# Reading a minibinder's interface, mutation by mutation

We begin with a helical minibinder of 82 residues, which sits with its third helix and the following loop against a surface of helices, strands and loops. That surface belongs to our target, a nitroreductase family deazaflavin-dependent oxidoreductase from Pseudonocardiaceae.

The starting design: MSEEFDKVADNMTEEDQEEGERLVEEVGELVREGRPVTLTLDEAYLALVFLLKIIGLGVISGRRATRTYEAIKRELERLLSQ

The target: MADRYSDPDMGSWNAKITAEFRAGHGKVGGVFADVPLLLLTTVGARSGREFTTPLGYLPDGDRRIIFATNGGQARNPAWYHNLLAQPQVRIEVGTGTQIEEYVCTATVLTGAERDAFWNEQESRAPVFAEYKSKTDRLIPVIALA

This is the structural model for those sequences.
Amino acid sequence: MADRYSDPDMGSWNAKITAEFRAGHGKVGGVFADVPLLLLTTVGARSGREFTTPLGYLPDGDRRIIFATNGGQARNPAWYHNLLAQPQVRIEVGTGTQIEEYVCTATVLTGAERDAFWNEQESRAPVFAEYKSKTDRLIPVIALA
Amino acid sequence: MSEEFDKVADNMTEEDQEEGERLVEEVGELVREGRPVTLTLDEAYLALVFLLKIIGLGVISGRRATRTYEAIKRELERLLSQ
């Protein structure tokens, strides 16, 4: 079931990565082998069904920070819309030997705090400057705690 | 963003996704090994579009993905300068 805010062309790839994540206890190979990944499960705002998306994150103490880049597309990703409607979300985090599951509250960061995380991420990954340049929307930054 | 980039992005089939994934993985391995990256123009666009789509689905920075992106972009720029 595709959400209008997702990229339906990438749905099968997301499913493939989700399966690899689970089978490898949080390890995913290839270009993402050195990226901390989590699975985010949100409730579809319209369908009421669960929607699971693999995402990279920045660790921040007890929080995990995620970015709603959506490939630089003009619309926010489906999971962002979903967590606005239901901010209690589930994540799966891998240790390499097992999967740990948590229920988190998603908080949209604003102001200087949002900008600080965006600037840190952009300095680490020049591709984030490209995402910013492709859209006029302020790309949301979300804390999971 | 170039017209060719947008054309590839708007028309990416599942076969294109498989080929894009293969190319991104190949480039990633070449970069890790310190080997040269050579692509055709069509391959460079496909690999770049695919990589930006998978990175942009919420993926954060990784050294491998960033280095792979930079290598593909550099090769595309070289090809376009000819």
């Amino acid at each position: 079931m595709a959400d209008r805010y997702s990229d339906p062309d990438m749905g099968s790839w997301n499913a493939k990565i989700t399966a690899e994540f689970r089978a490898g206890h949080g390890k995913v190979g290839g270009v993402f082998a050195d990226v901390p990944l989590l699975l985010l499960t949100t409730v579809g705002a319209r369908s009421g069904r669960e929607f699971t998306t693999p995402l990279g994150y920045l660790p921040d103490g007890d929080r995990r920070i995620i970015f709603a880049t959506n490939g630089g597309q003009a619309r926010n990703p489906a999971w962002y819309h979903n967590l606005l409607a239901q901010p209690q979300v589930r994540i799966e985090v891998g240790t390499g030997t097992q999967i740990e599951e948590y229920v988190c509250t998603a908080t949209v960061l604003t102001g200087a705090e949002r900008d600080a995380f965006w600037n840190e991420q952009e300095s680490r990954a020049p591709v984030f400057a490209e995402y910013k340049s492709k859209t006029d929307r302020l790309i949301p930054v979300i804390a999971l705690a | 963003m170039s017209e060719e980039f947008d054309k590839v992005a708007d028309n990416m089939t599942e076969e294109d996704q498989e080929e894009g994934e293969r190319l991104v993985e190949e480039v990633g391995e070449l970069v890790r090994e310190g080997r040269p990256v050579t692509l055709t123009l069509d391959e460079a666009y496909l690999a770049l579009v695919f990589l930006l789509k998978i990175i942009g689905l919420g993926v954060i920075s990784g050294r491998r993905a960033t280095r792979t992106y930079e290598a593909i972009k550099r090769e595309l720029e070289r090809l376009l300068s000819q």

On the binder's third helix, F50, I54 and I55 meet a hydrophobic surface made by target M10, W13, F32 and Y131. Binder G56 hydrogen-bonds through its backbone to target T69, N70, G71 and Y131. On either side, the binder's second helix reaches target S12 and K16, and its fourth runs along the target loop from V31 to D34.

All the structures and binding changes we discuss are computed predictions, and none has been measured.

## Step 1: V59G

The affinity prediction for V59G is a large improvement over the starting design. In the binder's loop after the third helix, valine rests against target F32. Glycine gives up that contact and makes a backbone hydrogen bond to target Q121, while binder I60 picks up target V35.

Glycine can adopt backbone angles that valine resists, so the loop may now settle more comfortably. We carry V59G forward in the running best.

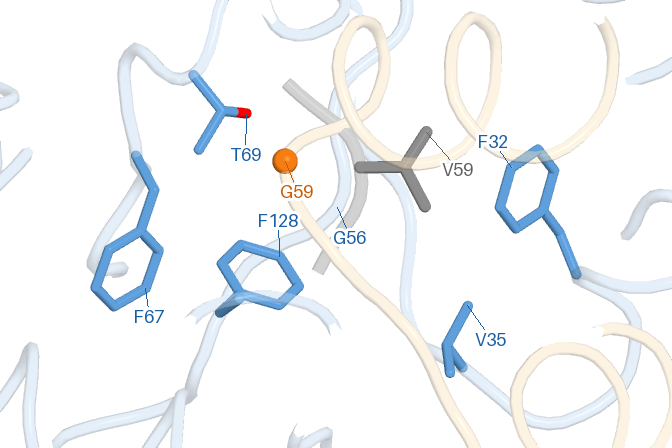
V59G, with the old side chain gray, the new residue orange and target residues, including F32, V35 and F67, blue. In every panel, a dashed line is a polar contact in that particular model; the text follows the consensus of the predictions, so the two can differ.

## Step 2: G56Y

Predicted binding with G56Y worsens sharply. Of this third-helix position's backbone hydrogen bonds, only the one to target Y131 survives; those to target T69, N70 and G71 disappear, and the binder shifts on the surface.

Backbones have to come close to bond with each other, and a tyrosine ring probably leaves no room for that approach. We keep the glycine.

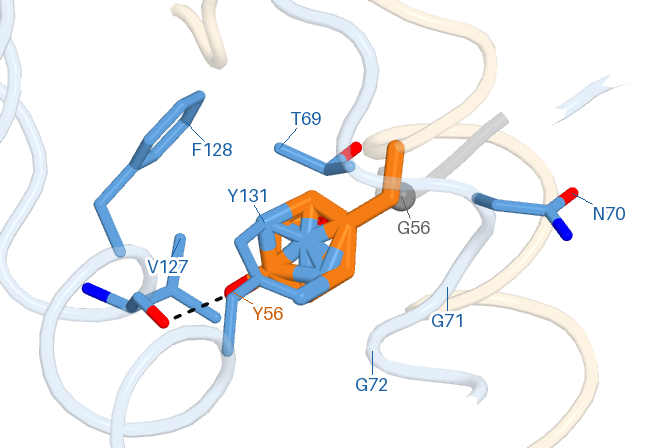
G56Y beside target T69, N70, G71 and Y131.

## Step 3: I60F

In our computations, I60F is predicted to leave binding about unchanged. Isoleucine in the binder's loop touches target F32, V35, G56 and Y57. Phenylalanine keeps target F32 and trades the others for W13, I17, L37, P54 and L55, while binder G59 loses its bond to target Q121.

The ring finds a different hydrophobic resting place, and gains and losses seem to cancel. Isoleucine stays.

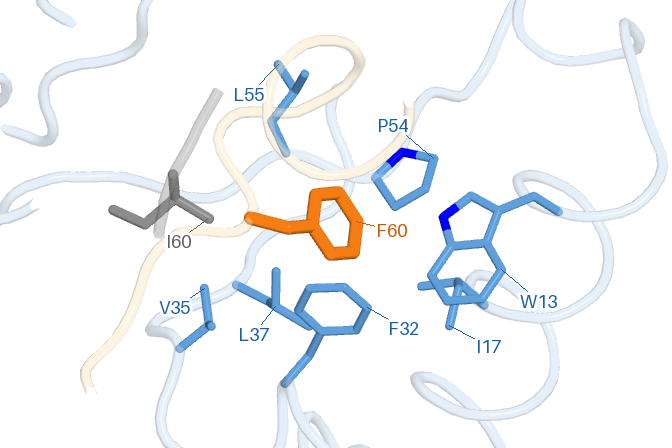
I60F among target W13, I17, F32, V35 and L37.

## Step 4: D10S/E21Q/I55L/I60V

For D10S/E21Q/I55L/I60V, we compute much weaker binding to the target. On the third helix, leucine 55 leaves target F128 and Y131 for F32, while the shorter valine at loop position 60 loses target F32. On the second helix, glutamine 21 turns a salt bridge with target K16 into a hydrogen bond. Binder position 10, on the first helix, loses only a glancing contact with target R4.

Disturbed hydrophobic packing is a plausible cause, but we cannot single out one mutation among the four. None is kept.

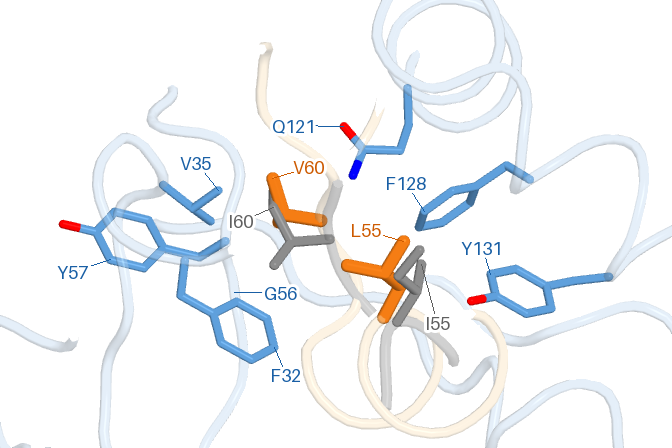
I60V and I55L with target F32, V35, Y57, F128 and Y131.

## Step 5: I55W

I55W is expected to make a far looser binder than the running best. Isoleucine nestles against target F128 and Y131, whereas tryptophan lies against target F32 and V127. Next door, binder G56 loses its backbone bond to target G71.

The leucine of the previous step also leaves target Y131, which suggests that isoleucine's branched shape matters as well as its hydrophobicity. We keep I55.

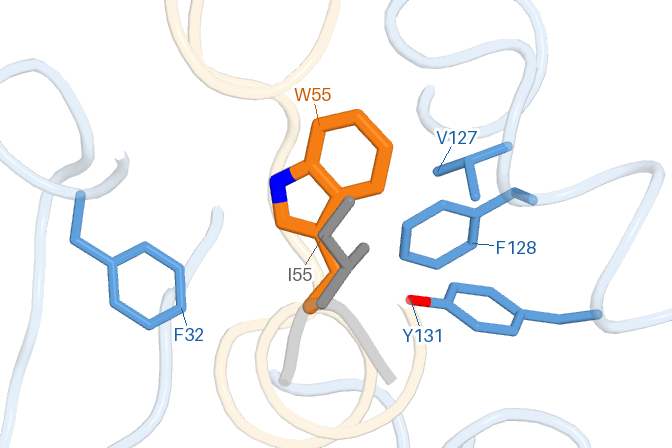
I55W with target F32, V127, F128 and Y131.

## Step 6: F50I

For F50I, modelled binding to the target is lower. Phenylalanine extends from the third helix to target M10 and W13, and isoleucine finds no lasting contact there.

A flat aromatic ring pairs well with both methionine and tryptophan, and the shorter side chain probably cannot span the gap. F50 remains.

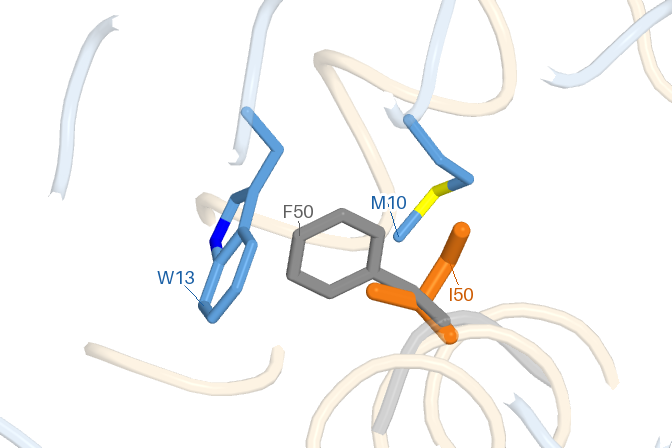
F50I opposite target M10 and W13.

## Step 7: L52Y

The affinity prediction for L52Y is a large improvement over the running best. Leucine, on the third helix, touches target V127 and bonds through its backbone to target Y131. Tyrosine keeps both interactions and also lays its side chain against target G72, Y131 and K134.

Elsewhere, binder D6 gains a salt bridge to target K134, although binder I60 slips off target G56 and Y57. The ring's broader coverage is the likely benefit. L52Y joins V59G in the running best.

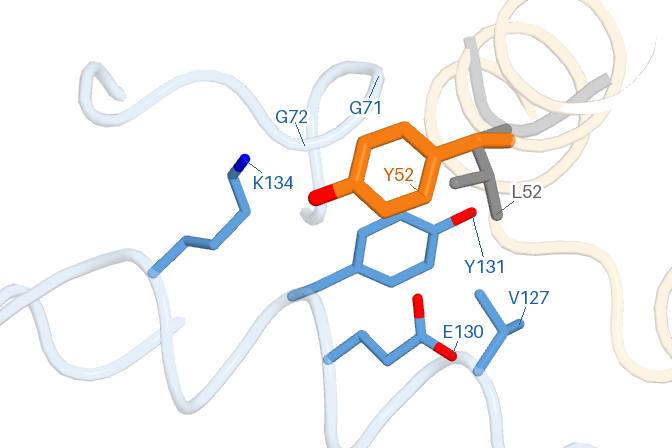
L52Y among target G72, V127, Y131 and K134.

## Step 8: Q17E/E18A/Y52L/L57I

Computed binding with Q17E/E18A/Y52L/L57I worsens greatly. Returning binder position 52 to leucine removes its packing against target G72, Y131 and K134. Further along that helix, isoleucine 57 keeps target M10 but loses G71. On the second helix, glutamate 17 no longer bonds to the backbone of target D9, and position 18 has no stable contact before or after.

Given the previous step, losing the ring probably contributes, though the other mutations may share the cost. We take none of them forward.

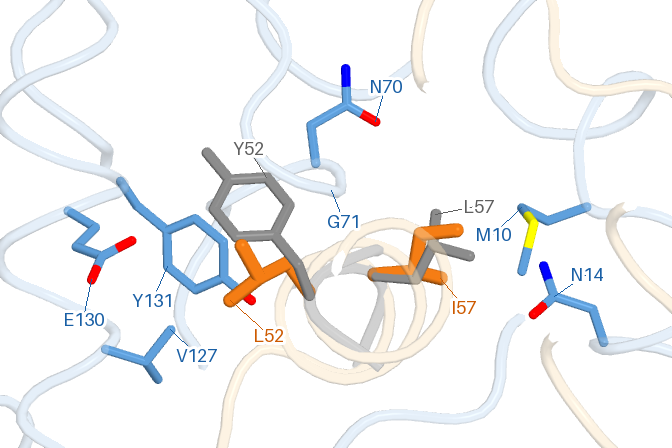
L57I and Y52L with target M10, G71, V127 and Y131.

## Step 9: E21V

Our calculations predict that E21V leaves binding much as it is. Glutamate on the second helix leans on target W13 and forms a salt bridge with target K16; valine retains only the first contact.

Surface salt bridges often contribute little, because water competes for both charges, and that may be true here. The running best stands.

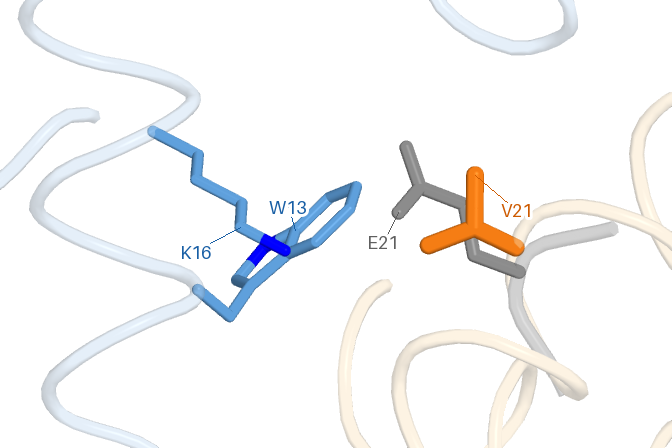
E21V beside target W13 and K16.

## Step 10: Q17G

For Q17G, we compute essentially unaltered binding. Glutamine on the second helix bonds to the backbone of target D9 and touches target M10. Glycine only grazes target Y5, but binder M12, E14 and F50 all come into contact with that tyrosine.

These new contacts may compensate, or the glutamine may simply contribute little. We retain Q17.

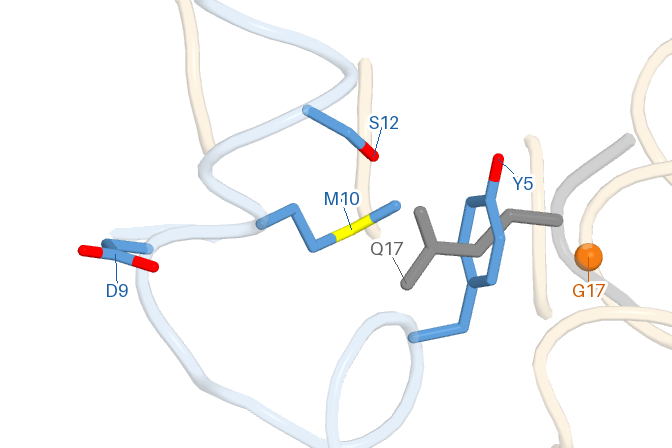
Q17G near target Y5, D9, M10 and S12.

## Step 11: E21A

E21A is expected to make the binder neither tighter nor looser than the running best. Alanine drops the salt bridge to target K16 and, unlike valine, hardly reaches target W13.

With both interactions largely gone, we can infer that this second-helix position bears little of the load. The mutation is not carried forward.

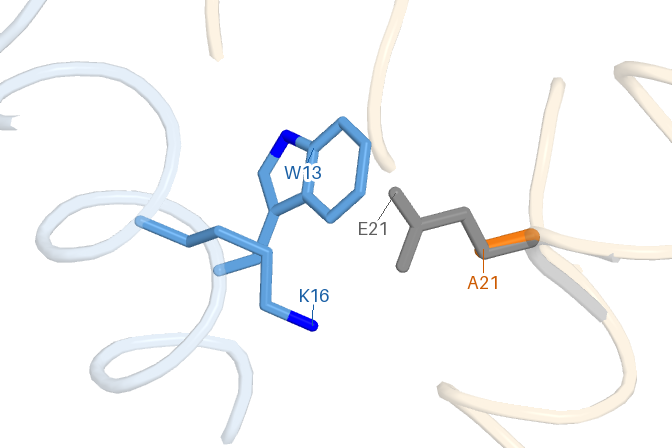
E21A with target W13 and K16.

## Step 12: V49A/Y52F/I54A/G58I

For V49A/Y52F/I54A/G58I, predicted binding to the target is higher. All four sit on the third helix. Isoleucine 58 preserves the backbone bond to target G56 and adds packing against target W13, F32 and L37. Alanine 54 still touches target W13 and F32, phenylalanine 52 keeps the tyrosine's contacts, and position 49 makes no persistent contact either way.

Binder positions 54 and 58 lie a helical turn apart, so shrinking one may make room for the other, although no variant separates their effects. All four mutations enter the running best.

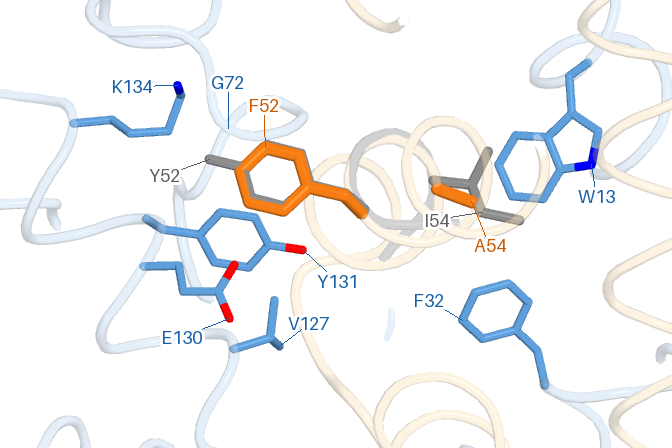
Y52F and I54A with target W13, F32, V127, Y131 and K134.

## Step 13: A65Y

The affinity prediction for A65Y is a decline from the running best. Alanine on the fourth helix touches target F32 and bonds backbone to backbone with target V31. Tyrosine loses both interactions, instead lying against target G30 and V31 and bonding to the G30 backbone. Binder R64 loses its own bond to target G30.

The bulky ring seems to disrupt a close fit that its new contacts cannot replace. Alanine stays.

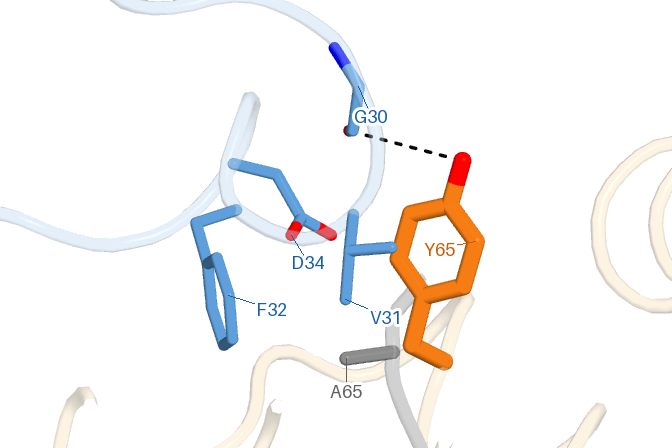
A65Y against target G30, V31, F32 and D34.

## Step 14: K53M

Modelled binding with K53M holds. Methionine gives up this third-helix lysine's salt bridge with target D9 but still lies against target M10.

Both side chains offer a long nonpolar stretch, so the charge appears dispensable. We continue with K53.

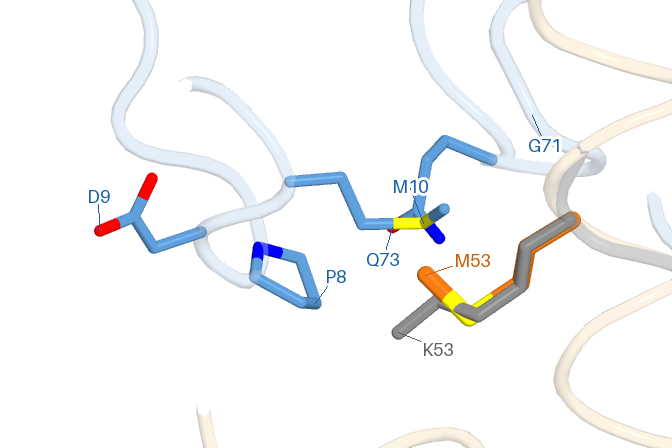
K53M near target D9, M10 and Q73.

## Step 15: R64K

In our computations, R64K is predicted to leave binding about the same. On the fourth helix, lysine loses arginine's hydrogen bond to the backbone of target G30, yet keeps the packing against target V31 and D34 and the backbone bond to D34.

Either long, positive side chain seems adequate here. The running best keeps R64.

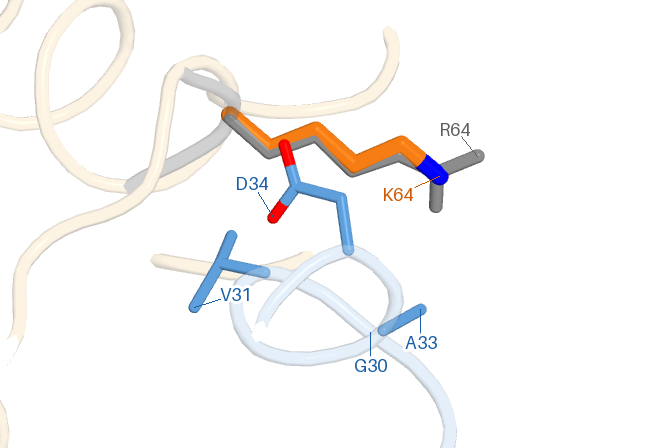
R64K alongside target G30, V31, A33 and D34.

## Step 16: E21M

For E21M, we compute no real change in binding. In the running best, this second-helix glutamate hydrogen-bonds to target W13 and pairs with target K16. Methionine merely brushes the tryptophan, and binder E18 takes over the salt bridge.

A nearby acidic residue may therefore cover the loss. We leave E21 in place.

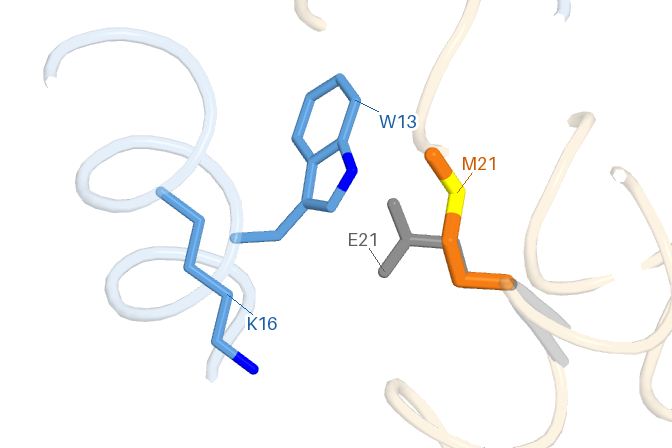
E21M beside target W13 and K16.

## Step 17: T66D

T66D is predicted to leave the binder about as tight as the running best. Threonine on the fourth helix only skims target R124, A125 and P126, and aspartate skims the first two.

A negative charge near an arginine can be useful, but no salt bridge appears, which may explain the indifference. Threonine is retained.

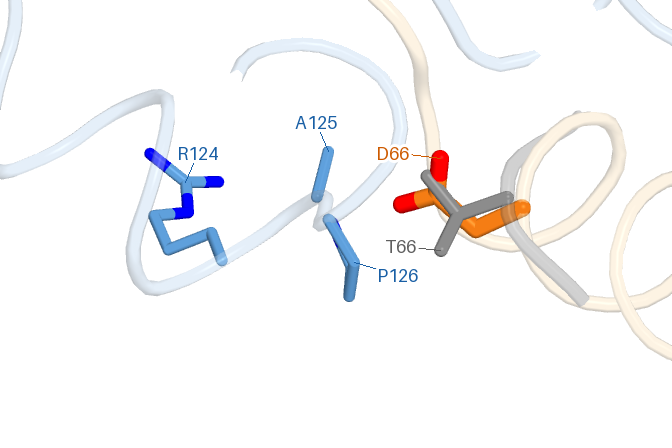
T66D near target R124, A125 and P126.

## Step 18: E21A

For E21A, now made alongside the remodelled third helix, predicted binding is steady. Alanine loses the hydrogen bond to target W13 and the salt bridge to target K16, and binder E18 again pairs with that lysine.

The earlier alanine is tolerated without such a handover, so the simplest reading is that binder position 21 matters little. The running best is unchanged.

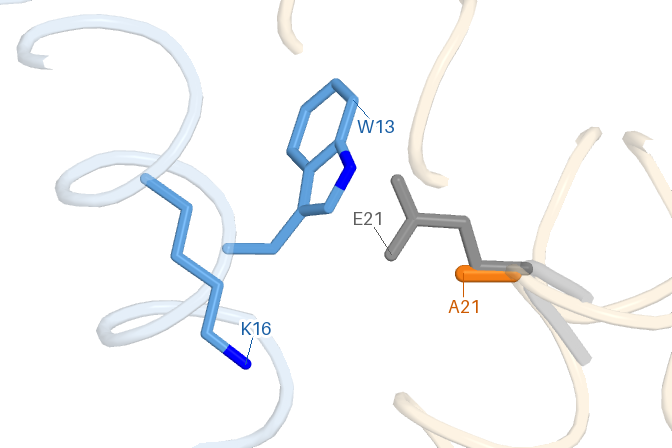
E21A opposite target W13 and K16.

## The resulting design: V49A/L52F/I54A/G58I/V59G

The best design overall comes from step 12, and it is predicted to bind far better than the start, with a confidently modelled interface.

Its sequence: MSEEFDKVADNMTEEDQEEGERLVEEVGELVREGRPVTLTLDEAYLALAFLFKAIGLIGISGRRATRTYEAIKRELERLLSQ

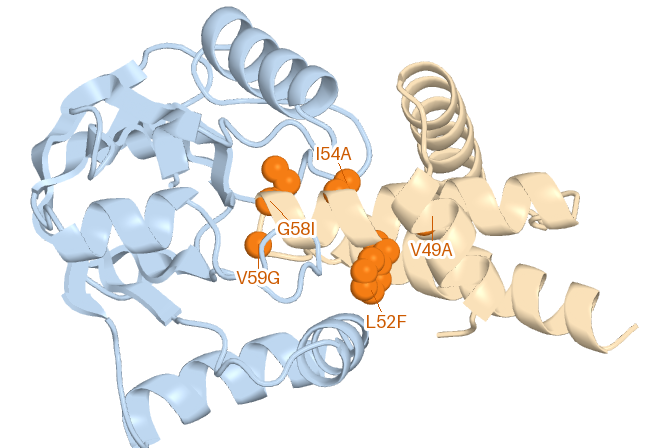
The whole final complex, with the target pale blue, the binder pale orange and side chains that differ from the start as orange spheres.

## What this target wants from a binder

The predictions favor an interface carried by the binder's third helix and the following loop. They favor aromatic rings at binder position 50, against target M10 and W13, and at position 52, against target G72, V127, Y131 and K134. Isoleucine suits binder position 55, beside target Y131. Alanine at binder position 54 with isoleucine at 58 fits target W13 and F32, though that evidence comes from a combined change.

Where the backbone does the bonding, the predictions often favor small residues: glycine at binder positions 56 and 59, and alanine at 65. Binder position 60 accepts either isoleucine or phenylalanine, while positions 17, 21, 53, 64 and 66 tolerate the single mutations tried without gaining from them.

The changes to avoid, by these predictions, are bulky rings at binder positions 55, 56 and 65, valine at 59, and trading the rings at 50 and 52 for shorter aliphatic side chains.